# Reshaping a minibinder against a bacterial DUF503 protein

The starting design is an 84-residue helical minibinder that rests its second and third helices mainly on the strands of its target, a bacterial DUF503 domain-containing protein.

Target sequence: MQISICKINARIYASHSLKEKRRVISSIKDKVSSKYKVSIAEVGFLDSPQLTEIGISIVSNRSKHSESVIDKVLEYIEGNFPSIEVIEIDRETIGGF

Starting design: MNRRKRSARELREIAEELMDEIKKRRGESSRERRVAEFIARIMADEAENAADDDDDDDDRDFAVINLARNLAVLEELLRLRRSS

Folding the sequences together gives this model.
């Protein structure tokens, strides 16, 4: 059993308030979790109206599968949420359980 | 009926207990602790969302399954450090 994690630091240009940011984050979470069956949450910058840190985790028996899913999630977010600017991606797969 | 609300509450309690356990282990490996903290934050948010959204049992079931998988990983990370 393996877990792949991904942390996305990003800025949301269209957001001018925490409420607007949370709308965007909620939309990202809903669409990503519905399409890719991953766990996804905002894990940092909760008090910032424009900055966000999005965490993603997926458990799988195969690391190539879980890493491929994270690749697709990243492509999906950038392609479907043009107001989001990805600043940094940090990802890691941990196995041997 | 109220099993799903209790399940979401139980998962939130489990996430809080795991965060406390991680705090006790601050003097050990930073990689496993960092990953455990990250997973626990995702679990807490997902459990809170599941408790708030009662309209769709399929969405709640997926959240519970994901949290259970994340919990299994956290237990292994934390357990391995106890045996040294």
């Amino acid at each position: 059993m393996q877990i792949s994690i991904c942390k996305i630091n990003a800025r949301i240009y269209a957001s001018h308030s925490l409420k607007e940011k949370r709308r965007v984050i909620s939309s990202i979470k809903d669409k990503v979790s519905s399409k890719y069956k991953v766990s996804i949450a905002e894990v940092g910058f909760l008090d910032s109206p424009q900055l966000t840190e999005i965490g993603i985790s997926i458990v799988s028996n195969r690391s190539k599968h879980s890493e491929s899913v994270i690749d697709k999630v990243l492509e999906y977010i950038e392609g479907n949420f043009p107001s989001i600017e990805v600043i940094e991606i940090d990802r890691e797969t941990i196995g041997g359980f | 009926m109220n099993r799903r609300k209790r399940s979401a509450r139980e998962l939130r309690e489990i996430a809080e207990e795991l965060m406390d356990e991680i705090k006790k282990r601050r003097g050990e490996s930073s990689r496993e602790r960092r990953v455990a903290e990250f997973i626990a934050r995702i679990m807490a948010d997902e459990a809170e969302n599941a408790a708030d959204d009662d309209d769709d049992d399929d969405d709640r079931d997926f959240a519970v399954i994901n949290l259970a998988r994340n919990l299994a990983v956290l237990e292994e990370l934390l357990r391995l450090r106890r045996s040294s």

On the binder's second helix, Val35, Phe38, Ile39 and Ile42 cover a target surface that includes Ile3, Ile5, Val43 and Ile94. Binder Arg31 and Arg34 form salt bridges with target Glu92, and binder Asp45 forms one with target Lys29. The third helix runs from target Lys37 past Val59 to Phe97.

All structures and binding changes here are a computational model's predictions, not observations. Each design is compared with its parent, the best design up to that point.

## 1. N49D and L77E

Binder Asn49 grazes target Lys29, and binder Leu77 rests on target Phe97. How do N49D and L77E alter the way the binder recognises the target?

Prediction: Recognition worsens, and the model finds no reliable placement for the binder. An acidic glutamate may be a poor partner for the phenylalanine ring, though the two effects cannot be separated. The parent stays.

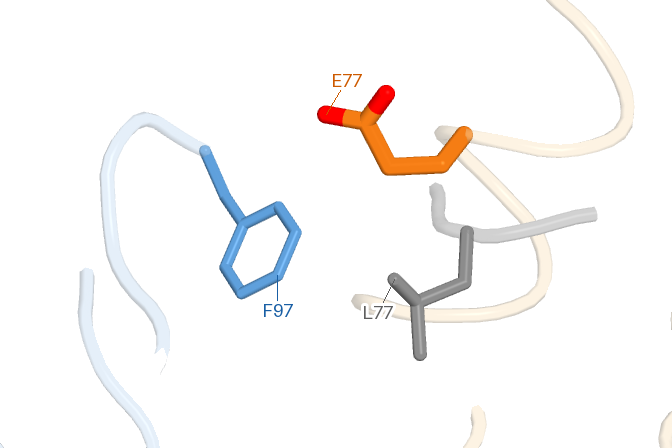
L77E beside target Phe97, laid onto the parent's pose, with the old side chain grey, the new one orange and target residues blue. Throughout, dashed lines are the polar contacts of just the one model drawn; some don't hold up in repeat predictions, and the text doesn't count them.

## 2. I42V and V73L

Binder Ile42 lies against target Ser39, Ala41, Gly55 and Ile56, while binder Val73 meets target Ile3, Val59 and Phe97. What happens to binding in the I42V, V73L variant?

Prediction: It likely drops sharply, with no dependable pose. Both replacements are conservative, and the contacts do not explain so large a loss. Neither is kept.

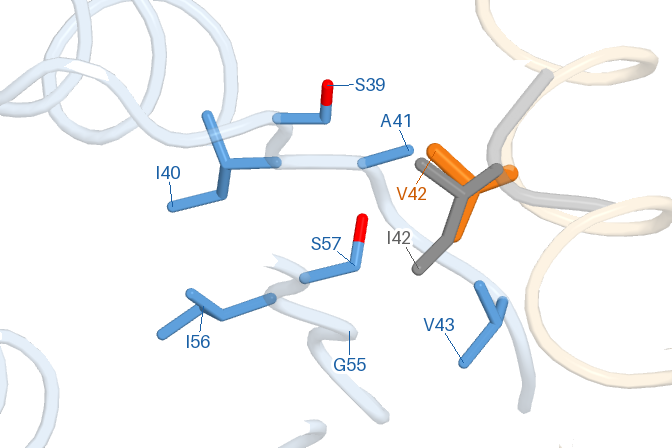
I42V among target Ser39, Ala41, Gly55 and Ile56.

## 3. D55V, V64M and N66T

Binder Asp55, in a loop, and Val64 have no lasting target contact, and binder Asn66 brushes target Val38 and Ser39. After D55V, V64M and N66T, does the binder bind more or less avidly?

Prediction: Apparently neither. Binder Val55 and Met64 stay clear of the target, and Thr66 just reaches target Ser39. These positions seem to contribute little in this pose, and the parent stays.

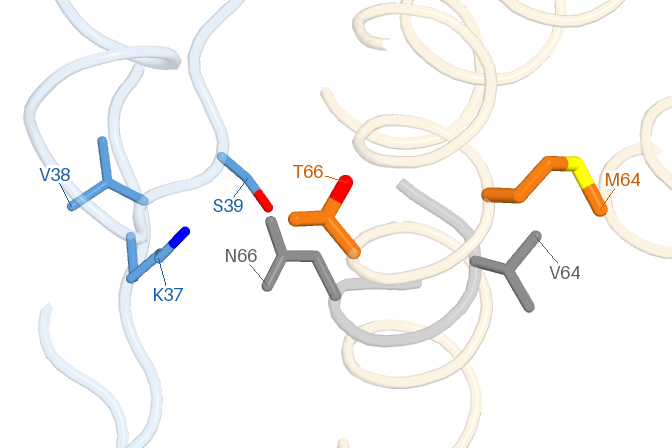
N66T and V64M, with target Lys37, Val38 and Ser39.

## 4. R41Y and D45W

Binder Arg41 skims target Val43, while binder Asp45 pairs with target Lys29 and touches Ala41. Do R41Y and D45W favour binding or disfavour it?

Prediction: They disfavour it, and the pose becomes uncertain. Tryptophan cannot keep the salt bridge, and two aromatic rings may crowd this polar edge. Both are dropped.

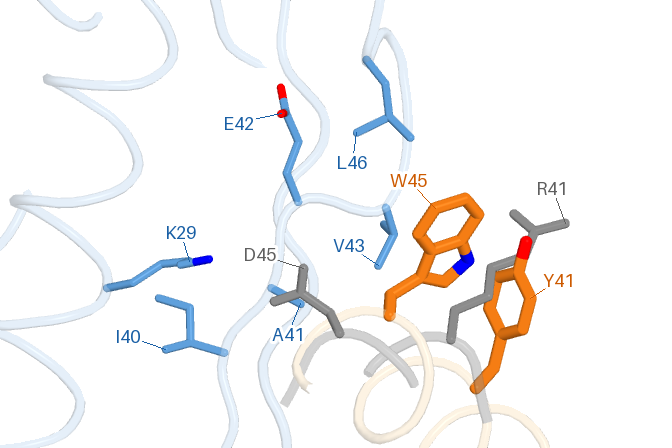
D45W and R41Y near target Lys29, Ala41 and Val43.

## 5. R31A and N66S

Binder Arg31 forms a salt bridge with target Glu92, and binder Asn66 lightly touches target Val38 and Ser39. How do R31A and N66S alter recognition?

Prediction: Recognition worsens, with no trustworthy pose. The missing positive charge is the likelier cause, since this parent tolerated threonine at position 66. The parent stays.

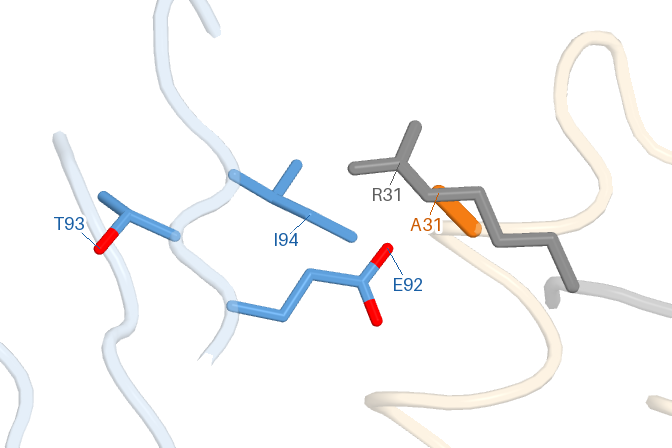
R31A opposite target Glu92, Thr93 and Ile94.

## 6. I39A, D56A and V73L

Binder Ile39 contacts target Ile3, loop residue Asp56 has no regular partner, and binder Val73 meets target Ile3, Val59 and Phe97. What happens to binding with I39A, D56A and V73L?

Prediction: It likely goes up, and all three enter the new parent. The pose shifts: binder Ala39 only grazes target Ile3, Ile5 and Ser57, Leu73 sits on target Val59, and Ala56 stays free. Binder Glu32 gains target Ile94 and binder Val35 gains target Ile3 and Glu92, while binder Phe38 and Ile42 lose some contacts.

Shrinking position 39 may let the helices reseat. It might also make room for Leu73, which was part of the predicted loss in design 2.

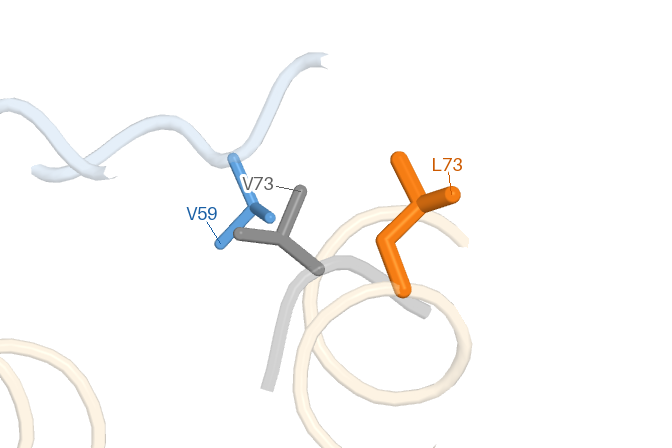
V73L against target Val59, with the old binder laid onto the new pose.

## 7. V35W and N66F

Binder Val35 nestles among target Ile3, Ile5, Glu92 and Ile94. Binder Asn66 now touches target Lys37 and hydrogen-bonds to the backbone of Ser33, Tyr36 and Val38. After V35W and N66F, does the binder bind more or less avidly?

Prediction: Much less avidly, it seems, with no settled pose. Tryptophan probably overfills the valine's niche, and a phenylalanine side chain cannot make those hydrogen bonds. Both are discarded.

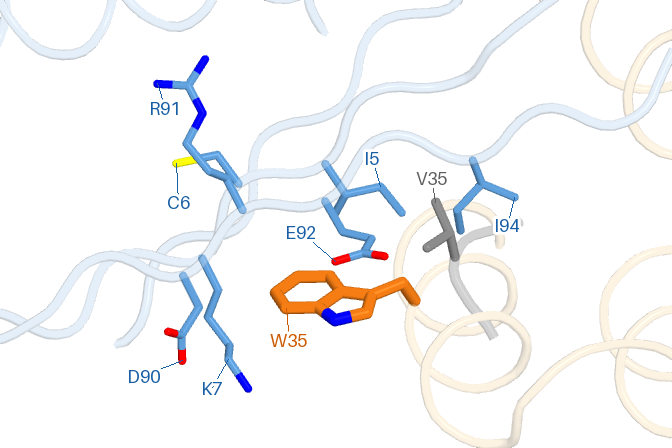
V35W beside target Ile5, Lys7, Glu92 and Ile94.

## 8. I42W, F62G and N70W

Binder Ile42 covers target Ser39, Ile40 and Gly55 to Ser57, and binder Phe62 leans on target Ser33 and Ser34. Binder Asn70 hydrogen-bonds to target Ser39 and the backbone of Lys37 and Val59. Do I42W, F62G and N70W favour binding or disfavour it?

Prediction: They strongly disfavour it, leaving no credible pose. Two tryptophans probably hold the helices off the strands, while glycine removes a contact and tends to weaken a helix. The parent stays.

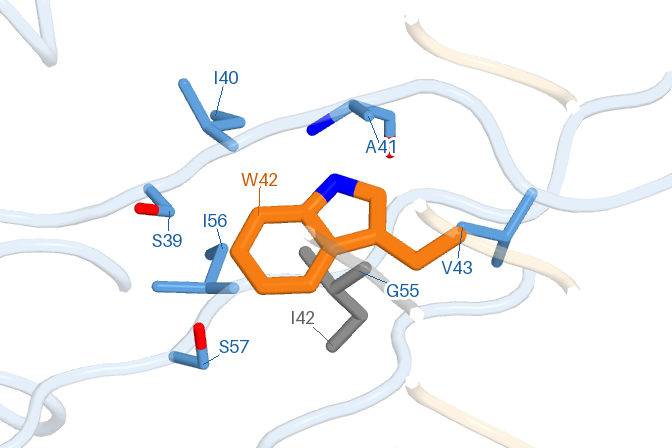
I42W over target Ser39, Ile40, Gly55 and Ser57.

## 9. M43G, E46D and L67W

Binder Met43 grazes target Ser39, Ser57 and Val59. Binder Glu46 hydrogen-bonds to that same Ser39, which binder Leu67 just reaches. How do M43G, E46D and L67W alter recognition?

Prediction: Recognition worsens greatly, and the model cannot place the binder with confidence. Aspartate may be too short for the hydrogen bond, and the other replacements may disturb how the helices fit together. None is kept.

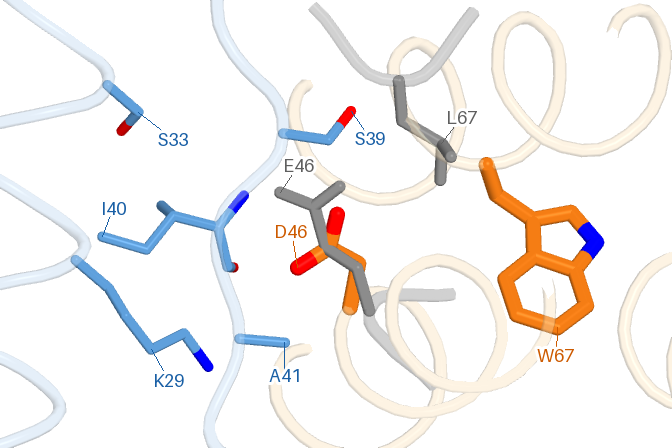
E46D and L67W around target Ser39, Ile40 and Ala41.

## 10. F38M and L77R

Binder Phe38 lies on target Ile5 and Lys7, and binder Leu77 on target Met1, Ile3 and Phe97. What happens to binding in the F38M, L77R variant?

Prediction: It likely stays put, so the parent remains. Binder Met38 keeps target Ile5 but loses Lys7. Binder Arg77 gives up target Phe97, retains Met1 and Ile3, and hydrogen-bonds to the Met1 backbone. Its long stem may partly stand in for leucine.

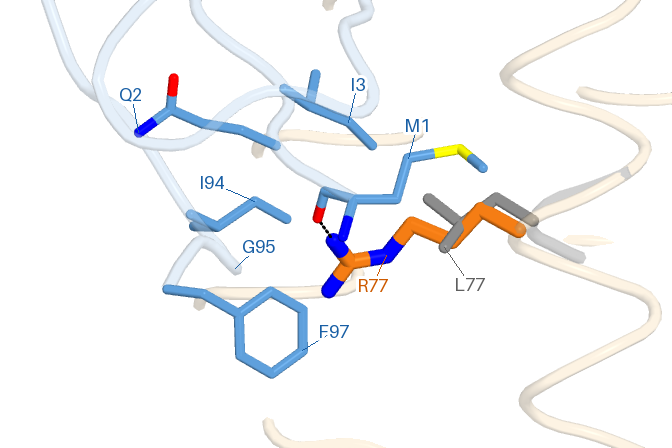
L77R near target Met1, Ile3 and Phe97.

## 11. R31Y, A36G and R60Y

Binder Arg31 pairs with target Glu92 and hydrogen-bonds to the Thr93 backbone. Binder Ala36 brushes target Ile3, Ile94 and Phe97, and binder Arg60 has no consistent contact. After R31Y, A36G and R60Y, does the binder bind more or less avidly?

Prediction: Far less avidly, it seems, and the pose is unresolved. As in design 5, losing Arg31 is a plausible cause, and glycine may also loosen the helix. The parent stays.

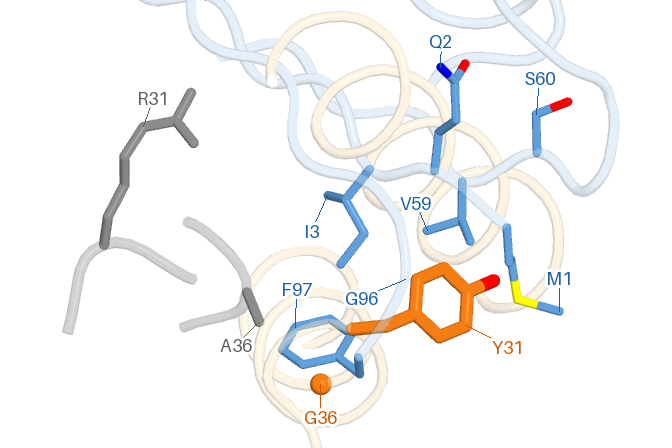
R31Y and A36G laid onto the parent's pose, with target Ile3, Val59 and Phe97.

## 12. L74Y and L77K

Binder Leu74 skims target Ile3 and Val59, and binder Leu77 contacts target Met1, Ile3 and Phe97. Do L74Y and L77K favour binding or disfavour it?

Prediction: They strongly disfavour it, and no reliable pose emerges. Arginine was tolerated at position 77, so positive charge alone is an unlikely explanation; crowding by Tyr74 may matter more. Both are dropped.

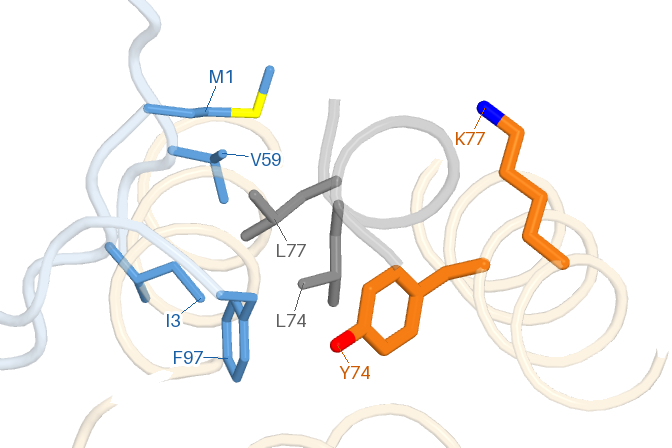
L77K and L74Y laid onto the parent's pose, by target Met1, Ile3, Val59 and Phe97.

## 13. D57E and N66T

Binder Asp57 has no stable target contact, whereas binder Asn66 touches target Lys37 and bonds to the backbone of Ser33, Tyr36 and Val38. How do D57E and N66T alter recognition?

Prediction: Recognition worsens, and the parent stays. Binder Glu57 remains free, Thr66 merely grazes target Val38, and binder Phe62 leaves target Ser33 and Ser34. Threonine probably cannot replace the amide's hydrogen bonds. In design 3, before the pose shifted, there were none to lose.

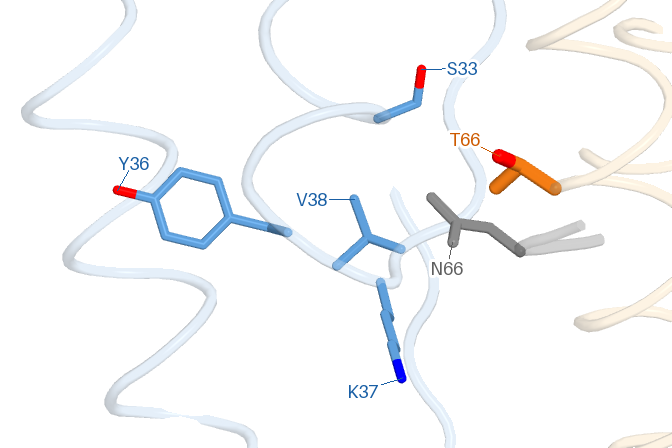
N66T facing target Ser33, Tyr36, Lys37 and Val38.

## 14. E46K, R60N and F62E

Binder Glu46 hydrogen-bonds to target Ser39, binder Arg60 has no regular partner, and binder Phe62 rests on target Ser33 and Ser34. What happens to binding with E46K, R60N and F62E?

Prediction: It likely falls steeply, and none is kept. Binder Lys46 touches target Ser39 without the hydrogen bond, Asn60 stays free, and Glu62 trades the serines for a salt bridge with target Lys37. Binder Asn66 also loses its bond to target Ser33. The new charge pair apparently cannot repay these losses.

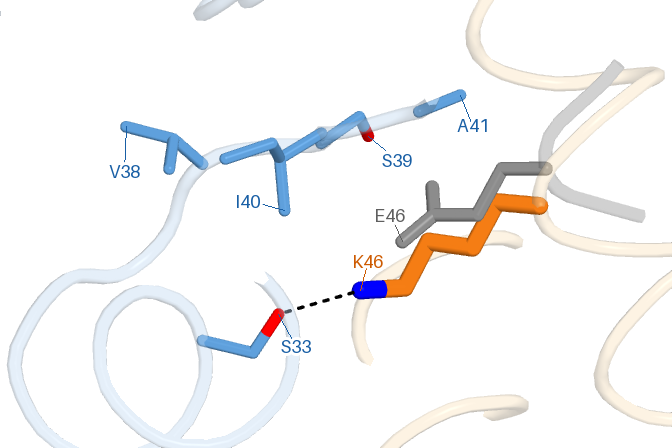
E46K beside target Ser39, Ile40 and Ala41.

## 15. F62D and N70Y

Binder Phe62 covers target Ser33 and Ser34, and binder Asn70 hydrogen-bonds to target Lys37, Ser39 and Val59. After F62D and N70Y, does the binder bind more or less avidly?

Prediction: Much less avidly, it seems, with no convincing pose. Echoing design 8, position 62 loses its ring while a bulky aromatic replaces a compact amide at 70; either could be responsible. The parent stays.

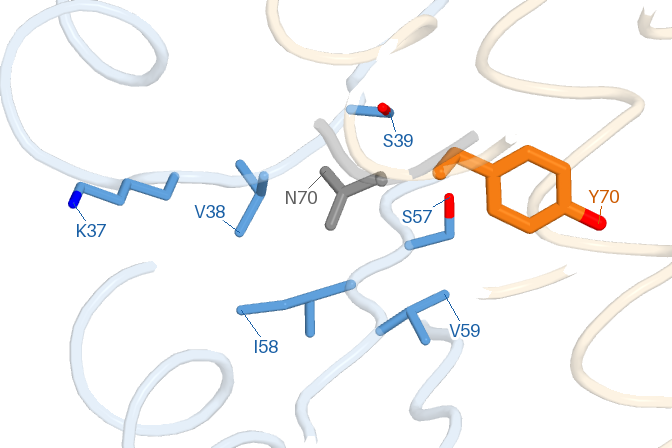
N70Y laid onto the parent's pose, near target Lys37, Ser39 and Val59.

## 16. I42V and R81E

Binder Ile42 spans target Ser39, Ile40 and Gly55 to Ser57, and binder Arg81 lies against target Phe97. Do I42V and R81E favour binding or disfavour it?

Prediction: Neither, it seems, so the parent remains. Binder Val42 loses target Ile56 and Ser57 but keeps the rest, Glu81 still meets target Phe97, and binder Phe38 gains target Gly55. Compared with design 2, this suggests that tolerance for valine depends on the surrounding residues and pose.

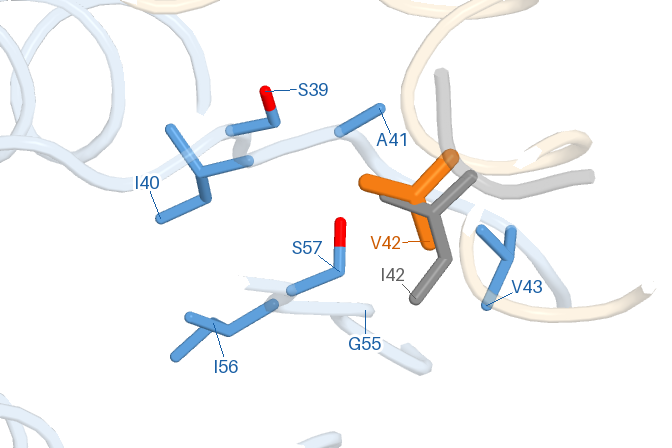
I42V over target Ser39, Ile40, Gly55, Ile56 and Ser57.

## 17. N49D and L77I

Binder Asn49 grazes target Lys29 and Ala41, and binder Leu77 contacts target Met1, Ile3 and Phe97. How do N49D and L77I alter recognition?

Prediction: Recognition improves, and both join the parent. Binder Asp49 forms a salt bridge with target Lys29, while Ile77 keeps leucine's partners. The charge pair may explain the gain. In design 1, the same aspartate had a different parent and glutamate at position 77.

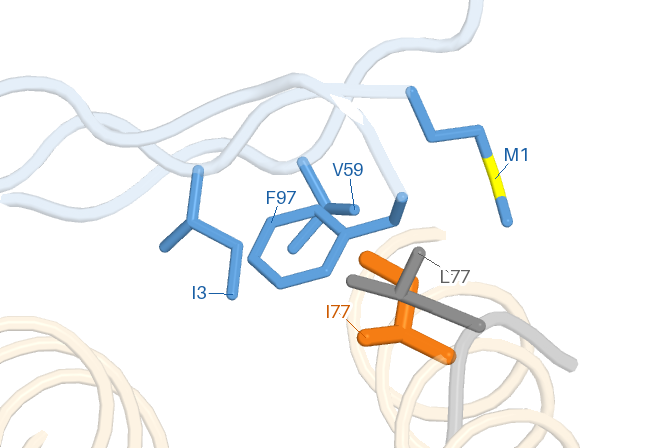
L77I among target Met1, Ile3, Val59 and Phe97.

## 18. E32W and D59N

Binder Glu32 lies against target Ile94, and binder Asp59 has no lasting contact. What happens to binding in the E32W, D59N variant?

Prediction: It likely goes up, and both are kept. Binder Trp32 rests on target Ile94 and hydrogen-bonds to the Gly95 backbone. Binder Asn59 meets target Asp30, which also gains a salt bridge with binder Arg60. Binder Ile77 moves from target Phe97 to Gly96, and binder Leu80 takes up Phe97.

The indole probably suits the nonpolar isoleucine better than glutamate does, and removing a negative charge may ease the approach to target Asp30.

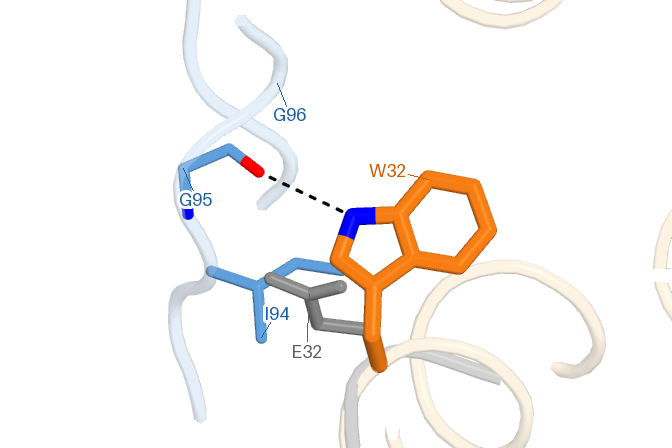
E32W alongside target Ile94, Gly95 and Gly96.

## The resulting design

Design 18 is the best overall, carrying E32W, I39A, N49D, D56A, D59N, V73L and L77I. It is predicted to bind far better than the start, with a confidently modelled interface.

Final sequence: MNRRKRSARELREIAEELMDEIKKRRGESSRWRRVAEFAARIMADEAEDAADDDDADDNRDFAVINLARNLALLEEILRLRRSS

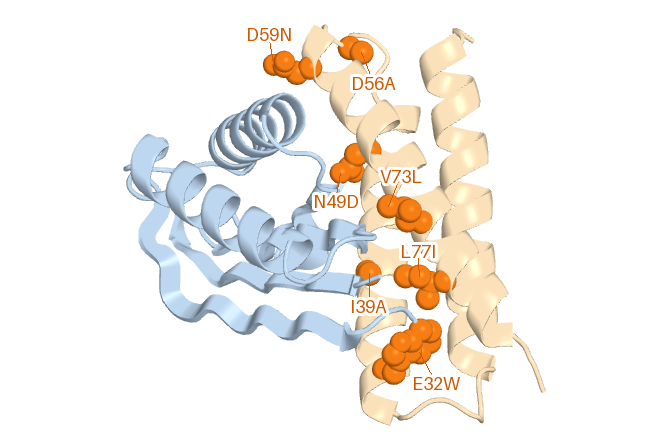
The whole final complex, with the target pale blue, the binder pale orange and side chains that differ from the start as orange spheres.

## What this target wants from a binder

Replacements always came in groups, so preferences at single positions are inferences. The predictions favour moderately sized nonpolar side chains over the target's strands: binder Val35, Phe38 and Ile42, along with Leu73 and Ile77 at target Val59, Met1 and Ile3. A small alanine fits at binder position 39. Large rings find room at the margins, with binder Trp32 on target Ile94 and binder Phe62 on target Ser33 and Ser34.

They also favour specific polar partners. Binder Asn66 and Asn70 bond to the target's backbone, and binder Glu46 and Asn70 to target Ser39. Opposite charges line the rim: binder Arg31 and Arg34 for target Glu92, binder Asp49 for target Lys29, and binder Arg60 for target Asp30.

The predictions argue against bulky aromatics at binder positions 35, 42, 45, 66, 67, 70 and 74, against glycine in the contacting helices, and against giving up Arg31, Glu46 or Phe62. A replacement's effect appears to depend on its neighbours and the pose, so it is worth reassessing when either changes.